Fitting a nanobody to a charged patch on a PIN domain

A surface crowded with charges is awkward to bind, because each polar group that gives up water needs a suitable partner in exchange. This site, on a PIN domain-containing protein from an unclassified member of the Euryarchaeota, mixed acidic and basic side chains with a few greasy ones across helices and loops. The structures here were computed, and every effect on binding comes from calculation rather than experiment.

The target sequence: MVKLFVDANTLVSGLVFEGNERLLLDFARLGVCELVINEYVREEVREVLSRPHLGLSERERGGAMALLARCVTILEDPPAEAVGAARGRLPDKDDVPVLVGFERSGCDFLVTGDRDIREHVPKAITTRAALRRVLSDIESG

The starting nanobody: QVQLVESGGGLVQAGGSLRLSCAASGFTFDNYINAWYRQAPGKEREWVAAINSNDGSAKYADSVKGRFTISRDNAKNTVYLQMNSLKPEDTAVYYCYVNSRDEYWGQGTQVTVSA

Folding the sequences together gives this model.
């Protein structure tokens, strides 16, 4: 079973739209793959969904957070020392907790739309690539 | 640095059509939400439509559903708002918006729909 660490923007896209990111969430809810995040990513999702300019009602935001909880495993954040030690590995310091979280999670891949992360992290992949790996895994076994 | 540049606004008669464009640059994210907002004189800025940059999934405010279409050309890194069957109440400054890790706004483009 493919195990994927997922960034906040990918999750928000799946929670708001009915596209490829939603399909990934549905696969996780059905037990076809495992999606993993940490508390840092969960808080980012909550903050983004709370922005009034996304056109979501309070009920829709609550439903989205409930759906997220059914689709993901949530790990503790990495120690501040581990994040601090990794600050120079990525251009944006706010991406470092996601990278360190992924590396400590035992996941096969990091799913992100951030091109800078994918250029620096060999196991960082797009949503489309993640879906291809999940579908390939189903076909093999 | 992210820049958003809107174009395509103008004056049009009720029942007419306009196509707004928003060219984006400076992004390192492939997966972000583009949206259009509008603000009529004396009113708060309101959400109009949103699109997922990755696969083109879209959502619309009830007031424009069936009349407006949001779309994206990934090769040009440009999002569009096709506005059909325009009404005087659609008169507003239309703003392009990107929601990634941070929020980005365009300068706005005026749309005026005459009776």
């Amino acid at each position: 079973m493919v195990k994927l660490f997922v960034d906040a923007n990918t999750l928000v896209s799946g929670l708001v739209f009915e596209g490829n990111e939603r399909l990934l969430l549905d696969f996780a809810r059905l037990g076809v793959c495992e999606l993993v995040i940490n508390e840092y990513v969960r808080e980012e999702v909550r903050e983004v969904l709370s922005r009034p300019h996304l056109g979501l009602s309070e009920r829709e935001r609550g439903g989205a957070m409930a759906l997220l909880a059914r689709c993901v495993t949530i790990l503790e954040d990495p120690p501040a020392e581990a994040v601090g030690a990794a600050r120079g590995r990525l251009p944006d310091k706010d991406d470092v907790p996601v990278l360190v979280g992924f590396e400590r999670s035992g996941c096969d891949f990091l799913v992100t739309g951030d091109r800078d992360i994918r250029e620096h992290v060999p196991k960082a992949i797009t949503t489309r690539a993640a879906l291809r790996r999940v579908l390939s895994d189903i076909e093999s076994g | 640095q992210v820049q958003l540049v809107e174009s395509g606004g103008g004056l049009v008669q009720a029942g007419g059509s306009l196509r707004l464009s928003c060219a984006a640059s400076g992004f390192t994210f492939d997966n972000y939400i583009n949206a259009w907002y509008r603000q009529a004189p004396g009113k708060e800025r309101e959400w109009v439509a949103a699109i997922n940059s990755n696969d083109g999934s879209a959502k619309y405010a009830d007031s424009v559903k069936g009349r407006f279409t949001i779309s994206r050309d990934n090769a040009k890194n440009t999002v569009y708002l096709q506005m059909n069957s325009l009404k005087p109440e659609d008169t507003a400054v239309y703003y392009c918006y990107v929601n990634s890790r941070d929020e980005y706004w365009g300068q706005g483009t005026q749309v005026t729909v005459s009776a």

Residues are numbered sequentially along each chain, not by an antibody scheme. The starting design, which had no reliable modelled pose, was the first incumbent, meaning the best design so far. Each variant was built on the incumbent and compared with it.

The first variant made the swap A58V in the binder's CDR2 loop, where the alanine had no contacts that could be trusted. With this swap, predicted binding was comparable. The pose remained uncertain, and the starting design stayed.

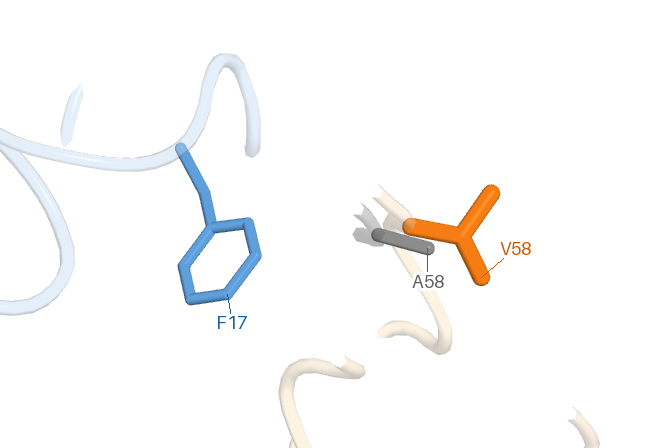
A58V near target F17, with the old side chain in gray, the new one in orange and target residues in blue. Dashes in these pictures mark polar contacts in a single prediction; some don't hold up in repeat predictions, and the text doesn't count them.

S53K replaced another CDR2 residue whose contacts were unknown. What it did to predicted binding was strengthen it, and the variant became the incumbent. The complex now had a credible pose, but the lysine made no consistent contact with the target, so the contacts did not explain the gain.

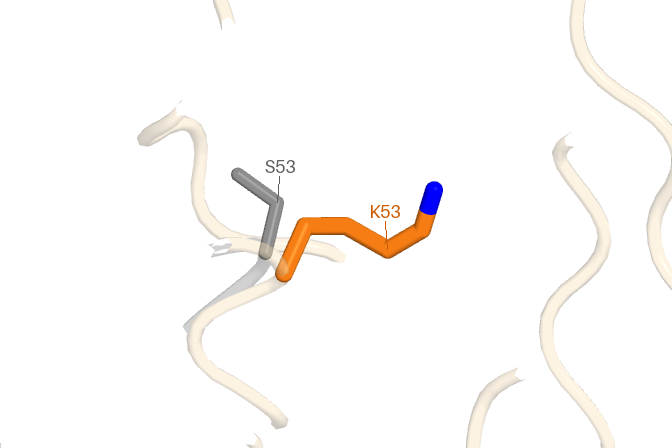
S53K, with no target residue close enough to draw.

Y97W enlarged a CDR3 tyrosine that rested against target H53. This variant's predicted binding underperformed the incumbent's, and it was dropped. Its pose was unreliable, perhaps because the larger double ring did not fit beside the histidine.

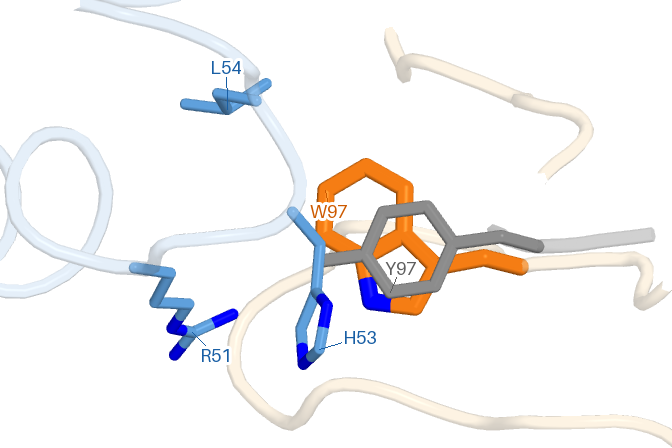
Y97W with target R51, H53 and L54.

S57R put a long, positive side chain in place of a CDR2 serine lying against target F17. Carrying it, the binder was predicted to be much weaker. No dependable pose emerged, and arginine may have been too bulky for this spot. The serine stayed.

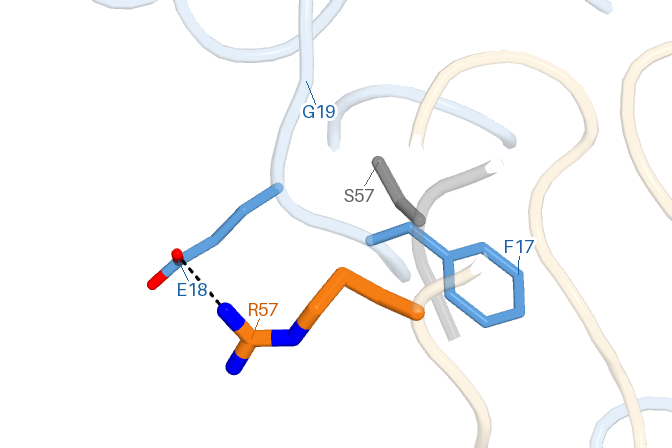
S57R with target F17, E18 and G19.

N31D changed a CDR1 asparagine that hydrogen-bonded to target T10 and, through its backbone, to target S13. Predicted binding worsened, the pose became uncertain, and the swap was discarded. Aspartate has nearly the same shape but trades a hydrogen-bond donor for a negative charge, and either difference could have mattered.

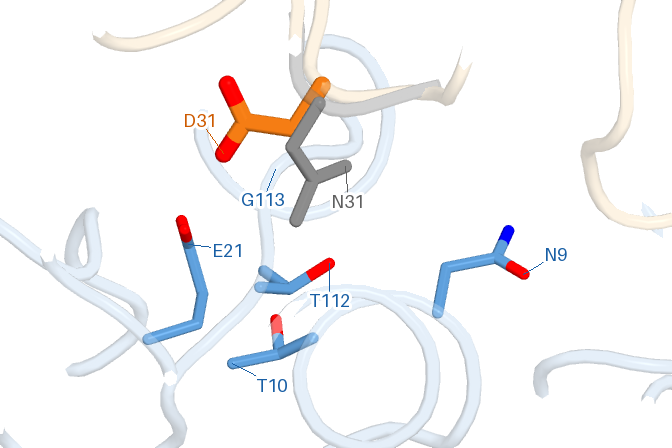
N31D with target N9, T10, E21 and G113.

S57D returned to the serine beside target F17, this time with a short acid. With this swap, predicted binding was better, and it was kept. The aspartate lay against both F17 and E18 of the target. Binder framework residues Y37 and W47 gained hydrogen bonds to the backbone of target P52 and H53, respectively, while binder F27 and T28 lost their hold around target R115. An acid beside a glutamate is no electrostatic match, so compact size and the resettled interface were likelier explanations.

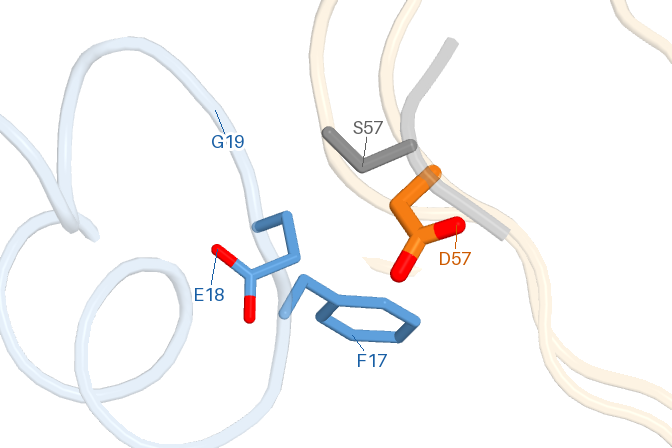
S57D with target F17, E18 and G19.

K59F replaced a CDR2 lysine that lay across target V16 and F17. Its effect on predicted binding was to weaken it sharply, and the lysine stayed. The variant had no trustworthy pose. A ring might seem suited to such greasy neighbours, but lysine offers a flexible hydrocarbon stem with a water-loving tip, which phenylalanine cannot mimic.

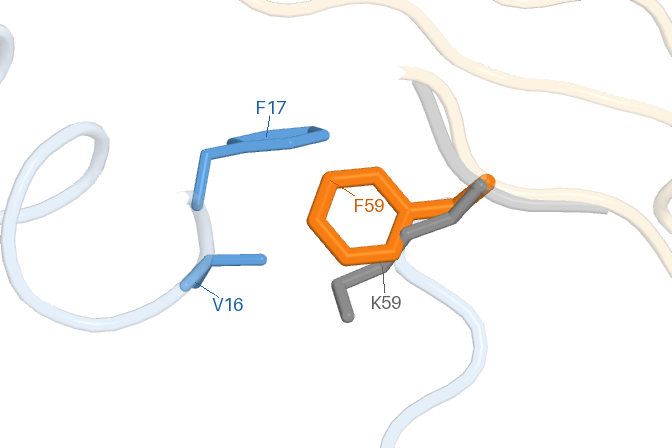
K59F laid onto the earlier design's pose, with target V16 and F17.

D102R reversed the charge of a CDR3 residue with no lasting target contact. The variant's predicted binding paralleled the incumbent's, so it was not adopted. The arginine formed salt bridges with target D92 and D94, and binder R101 gained contacts with target D94 and D95. Exposed ion pairs may do little more than repay the cost of shedding water.

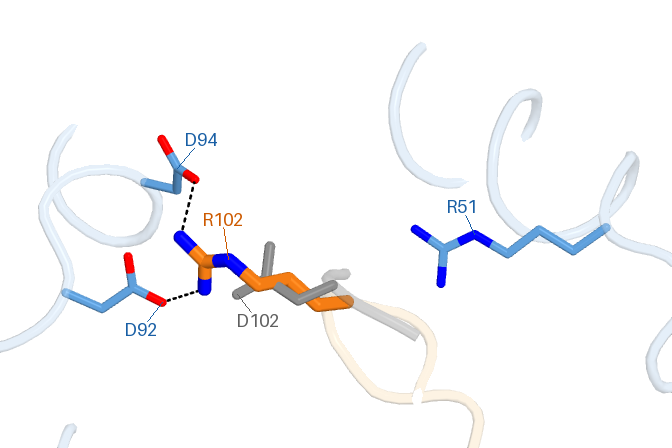
D102R with target R51, D92 and D94.

K59V tried a small, branched side chain where the lysine met target V16 and F17. Carrying it, the binder was expected to be far weaker, and it was set aside. The pose was again uncertain. With both a large and a small hydrophobic replacement faring badly, lysine's reach or charge seemed to matter.

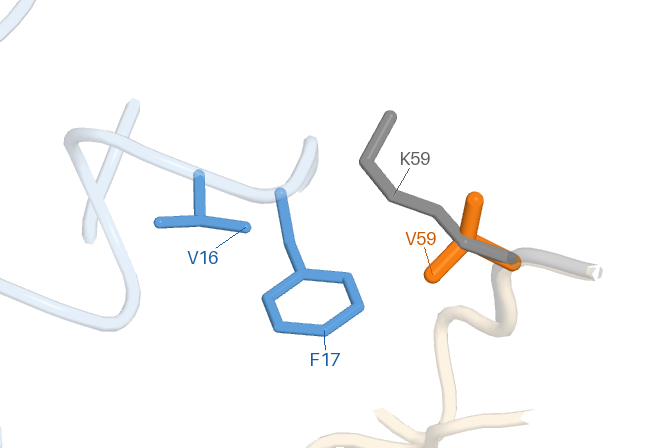
K59V laid onto the earlier design's pose, with target V16 and F17.

Y32F removed the hydroxyl from a CDR1 tyrosine that leaned on target N9. Predicted binding worsened, so the tyrosine remained. The phenylalanine still touched N9, and binder R101 gained contact with target D95, which left the decline unexplained.

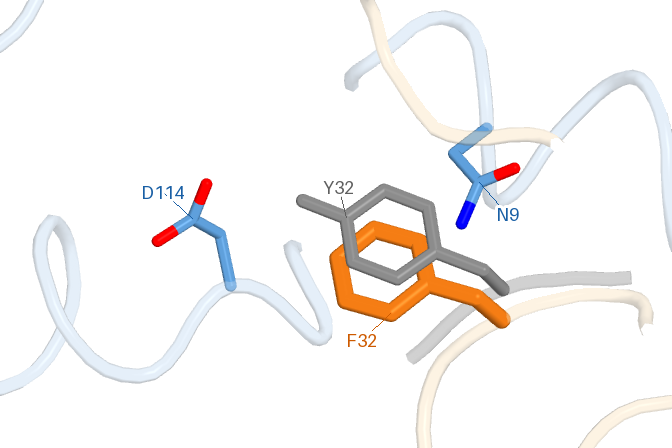
Y32F with target N9 and D114.

I51L and K59F came together in CDR2, where the isoleucine only grazed target F17 and the lysine covered V16 and F17. With both swaps, predicted binding was much poorer, and neither was kept. No reliable pose was found. K59F had done similar damage alone, so little could be learned about the leucine.

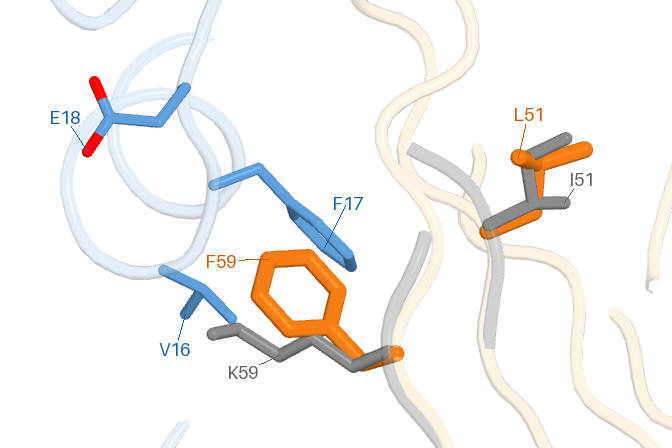
I51L and K59F laid onto the earlier design's pose, with target V16, F17 and E18.

I33V trimmed one carbon from a CDR1 isoleucine nestled against target F17 and L54. This was predicted to weaken binding greatly, and the swap was rejected. The pose became doubtful, suggesting that the full side chain was needed to fill this hydrophobic spot.

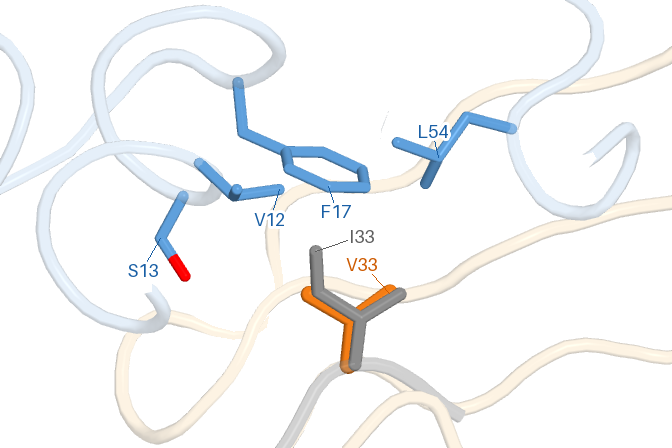
I33V with target V12, S13, F17 and L54.

N99D put a charge on a CDR3 asparagine that hydrogen-bonded to target R51 and H53 and pressed against the histidine. The variant's predicted binding far outperformed the incumbent's, and it took over. The aspartate kept both contacts with H53, formed a salt bridge with R51 and added a backbone hydrogen bond to target N9. Binder A35 gained contact with target H53 as Y37 and W47 rearranged their hydrogen bonds, though binder R101 lost one to target R51. The likely advantage was a complementary charge in a position where the shape already fitted.

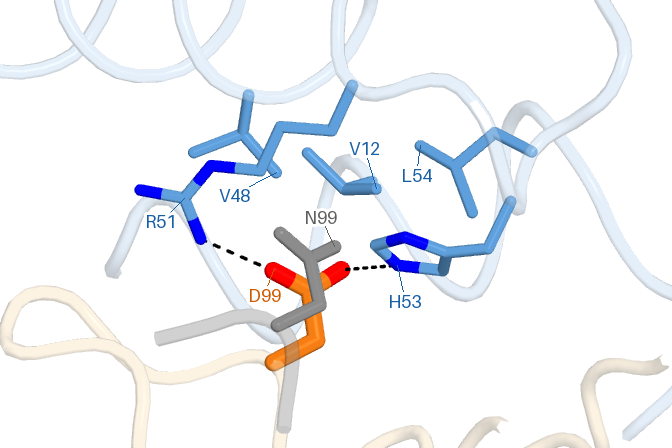
N99D with target V48, R51, H53 and L54.

A58T and D102R were combined next. The binder's alanine just brushed target F17, and its aspartate now sat near the like charge of target D92. Carrying both, the binder was predicted to be stronger, and it became the incumbent. The threonine still only brushed F17, while the arginine formed a salt bridge with D92. Replacing repulsion with attraction was a plausible reason, but D102R alone had been neutral in an earlier background, so neither swap could claim the credit.

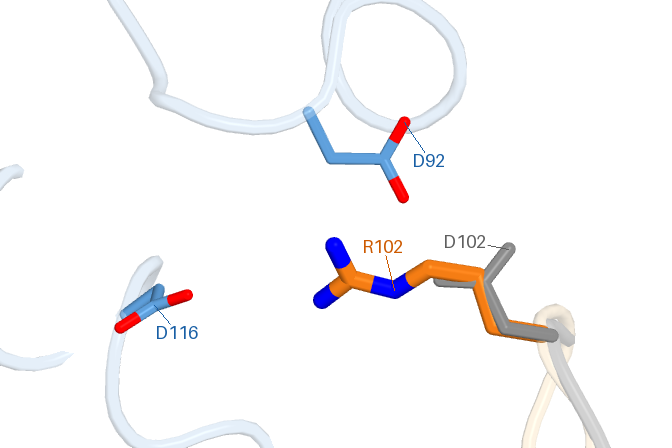
D102R with target D92 and D116.

D57R replaced the binder's aspartate that lay against target F17 and E18 and by now hydrogen-bonded to the E18 backbone. Predicted binding worsened greatly, and the aspartate stayed. The arginine kept only the contact with E18, and the pose shifted: binder T28 moved onto target D114, R115 and D116, while binder N31 and I33 lost target G113 and S13, respectively. As with S57R, bulk seemed to outweigh any attraction to the glutamate.

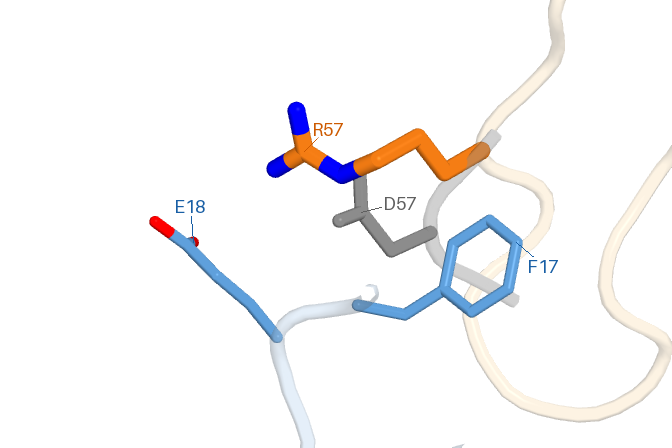
D57R with target F17 and E18.

N34M in CDR1 and D55S in CDR2 changed two residues that had no regular contact with the target. With the pair, predicted binding was far poorer, and both were dropped. Neither new side chain engaged the target. Binder T28 and D30 gained contacts around target R115, but binder I33 lost target S13, and binder A35 and Y37 lost interactions with target H53. The effect looked indirect, and this variant could not separate the swaps.

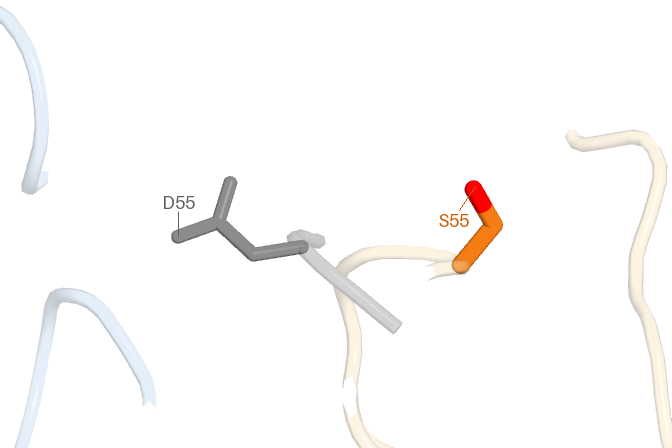
D55S with the old binder laid onto the new pose, and no target residue close enough to draw.

D55S was then made alone, at the same aspartate without a consistent target partner. It weakened predicted binding sharply and was not kept. The serine gained a hydrogen bond to the backbone of target E18, while binder D57 stopped resting against that residue. This small exchange hardly explained so large a drop, though the aspartate may have helped to shape CDR2.

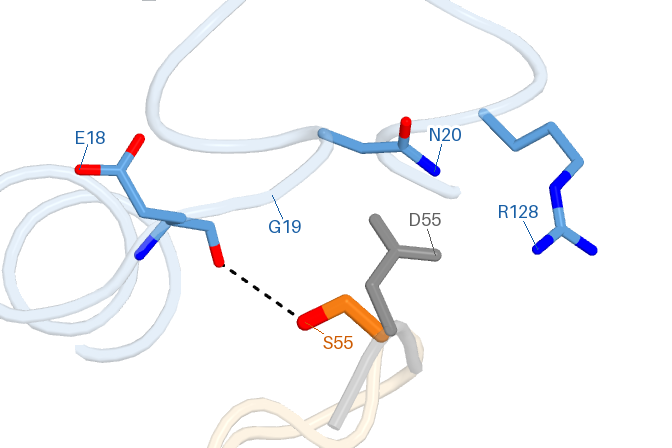
D55S with target E18, G19, N20 and R128.

D99N restored the amide where the binder's aspartate engaged target N9, R51 and H53. This variant's predicted binding fell far short of the incumbent's, so the aspartate remained. The asparagine still hydrogen-bonded to R51 and H53, but the salt bridge and the bond to N9 vanished, and binder A35 and Y37 lost interactions with target H53. The reversal supported the inference that the charge itself mattered.

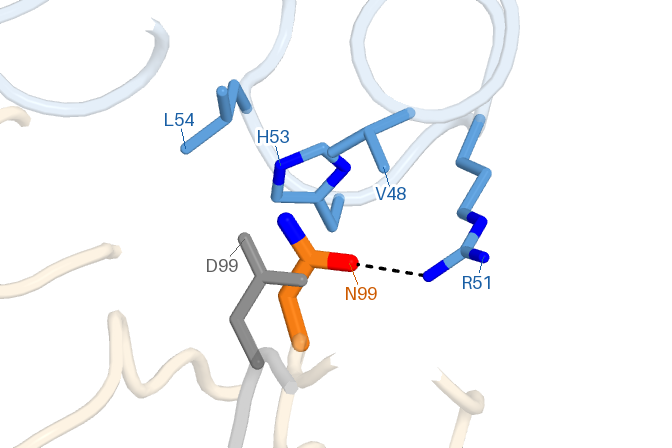
D99N with target V48, R51, H53 and L54.

The best design overall carried S53K, S57D, A58T, D99 in place of the original asparagine, and D102R. It had a confidently modelled interface and was predicted to bind far better than the start.

Its sequence: QVQLVESGGGLVQAGGSLRLSCAASGFTFDNYINAWYRQAPGKEREWVAAINKNDGDTKYADSVKGRFTISRDNAKNTVYLQMNSLKPEDTAVYYCYVDSRREYWGQGTQVTVSA

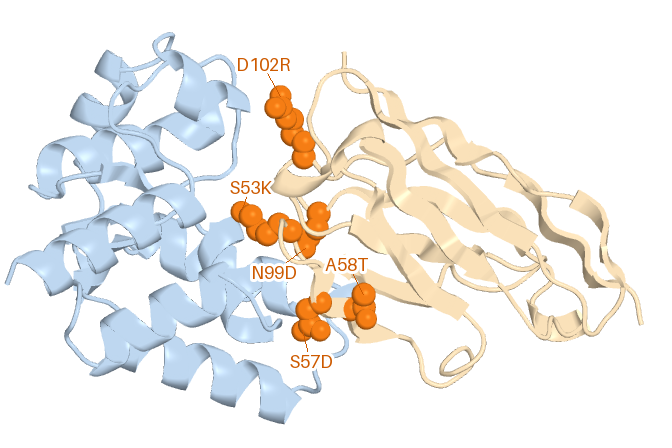
The final complex, with the target in pale blue, the binder in pale orange and side chains that differ from the start as orange spheres.

For this target, the predictions favor an aspartate at binder position 99 to pair with target R51 and H53, with binder A35, Y37, W47 and Y97 gathered around that histidine. Around target F17 they favor a full isoleucine at binder 33, a short aspartate at 57 and a lysine at 59. They also favor keeping binder N31, Y32 and D55, along with K53, which in the final model reached target N9, S13 and E21. Binder R101 and R102 complemented the acidic patch around target D92, although the benefit of R102 alone was not established.

The changes to avoid, by the same predictions, are arginine at binder 57, phenylalanine or valine at 59, tryptophan at 97, an acid at 31, a shorter side chain at 33, and the loss of the tyrosine hydroxyl at 32 or the acids at 55 and 99.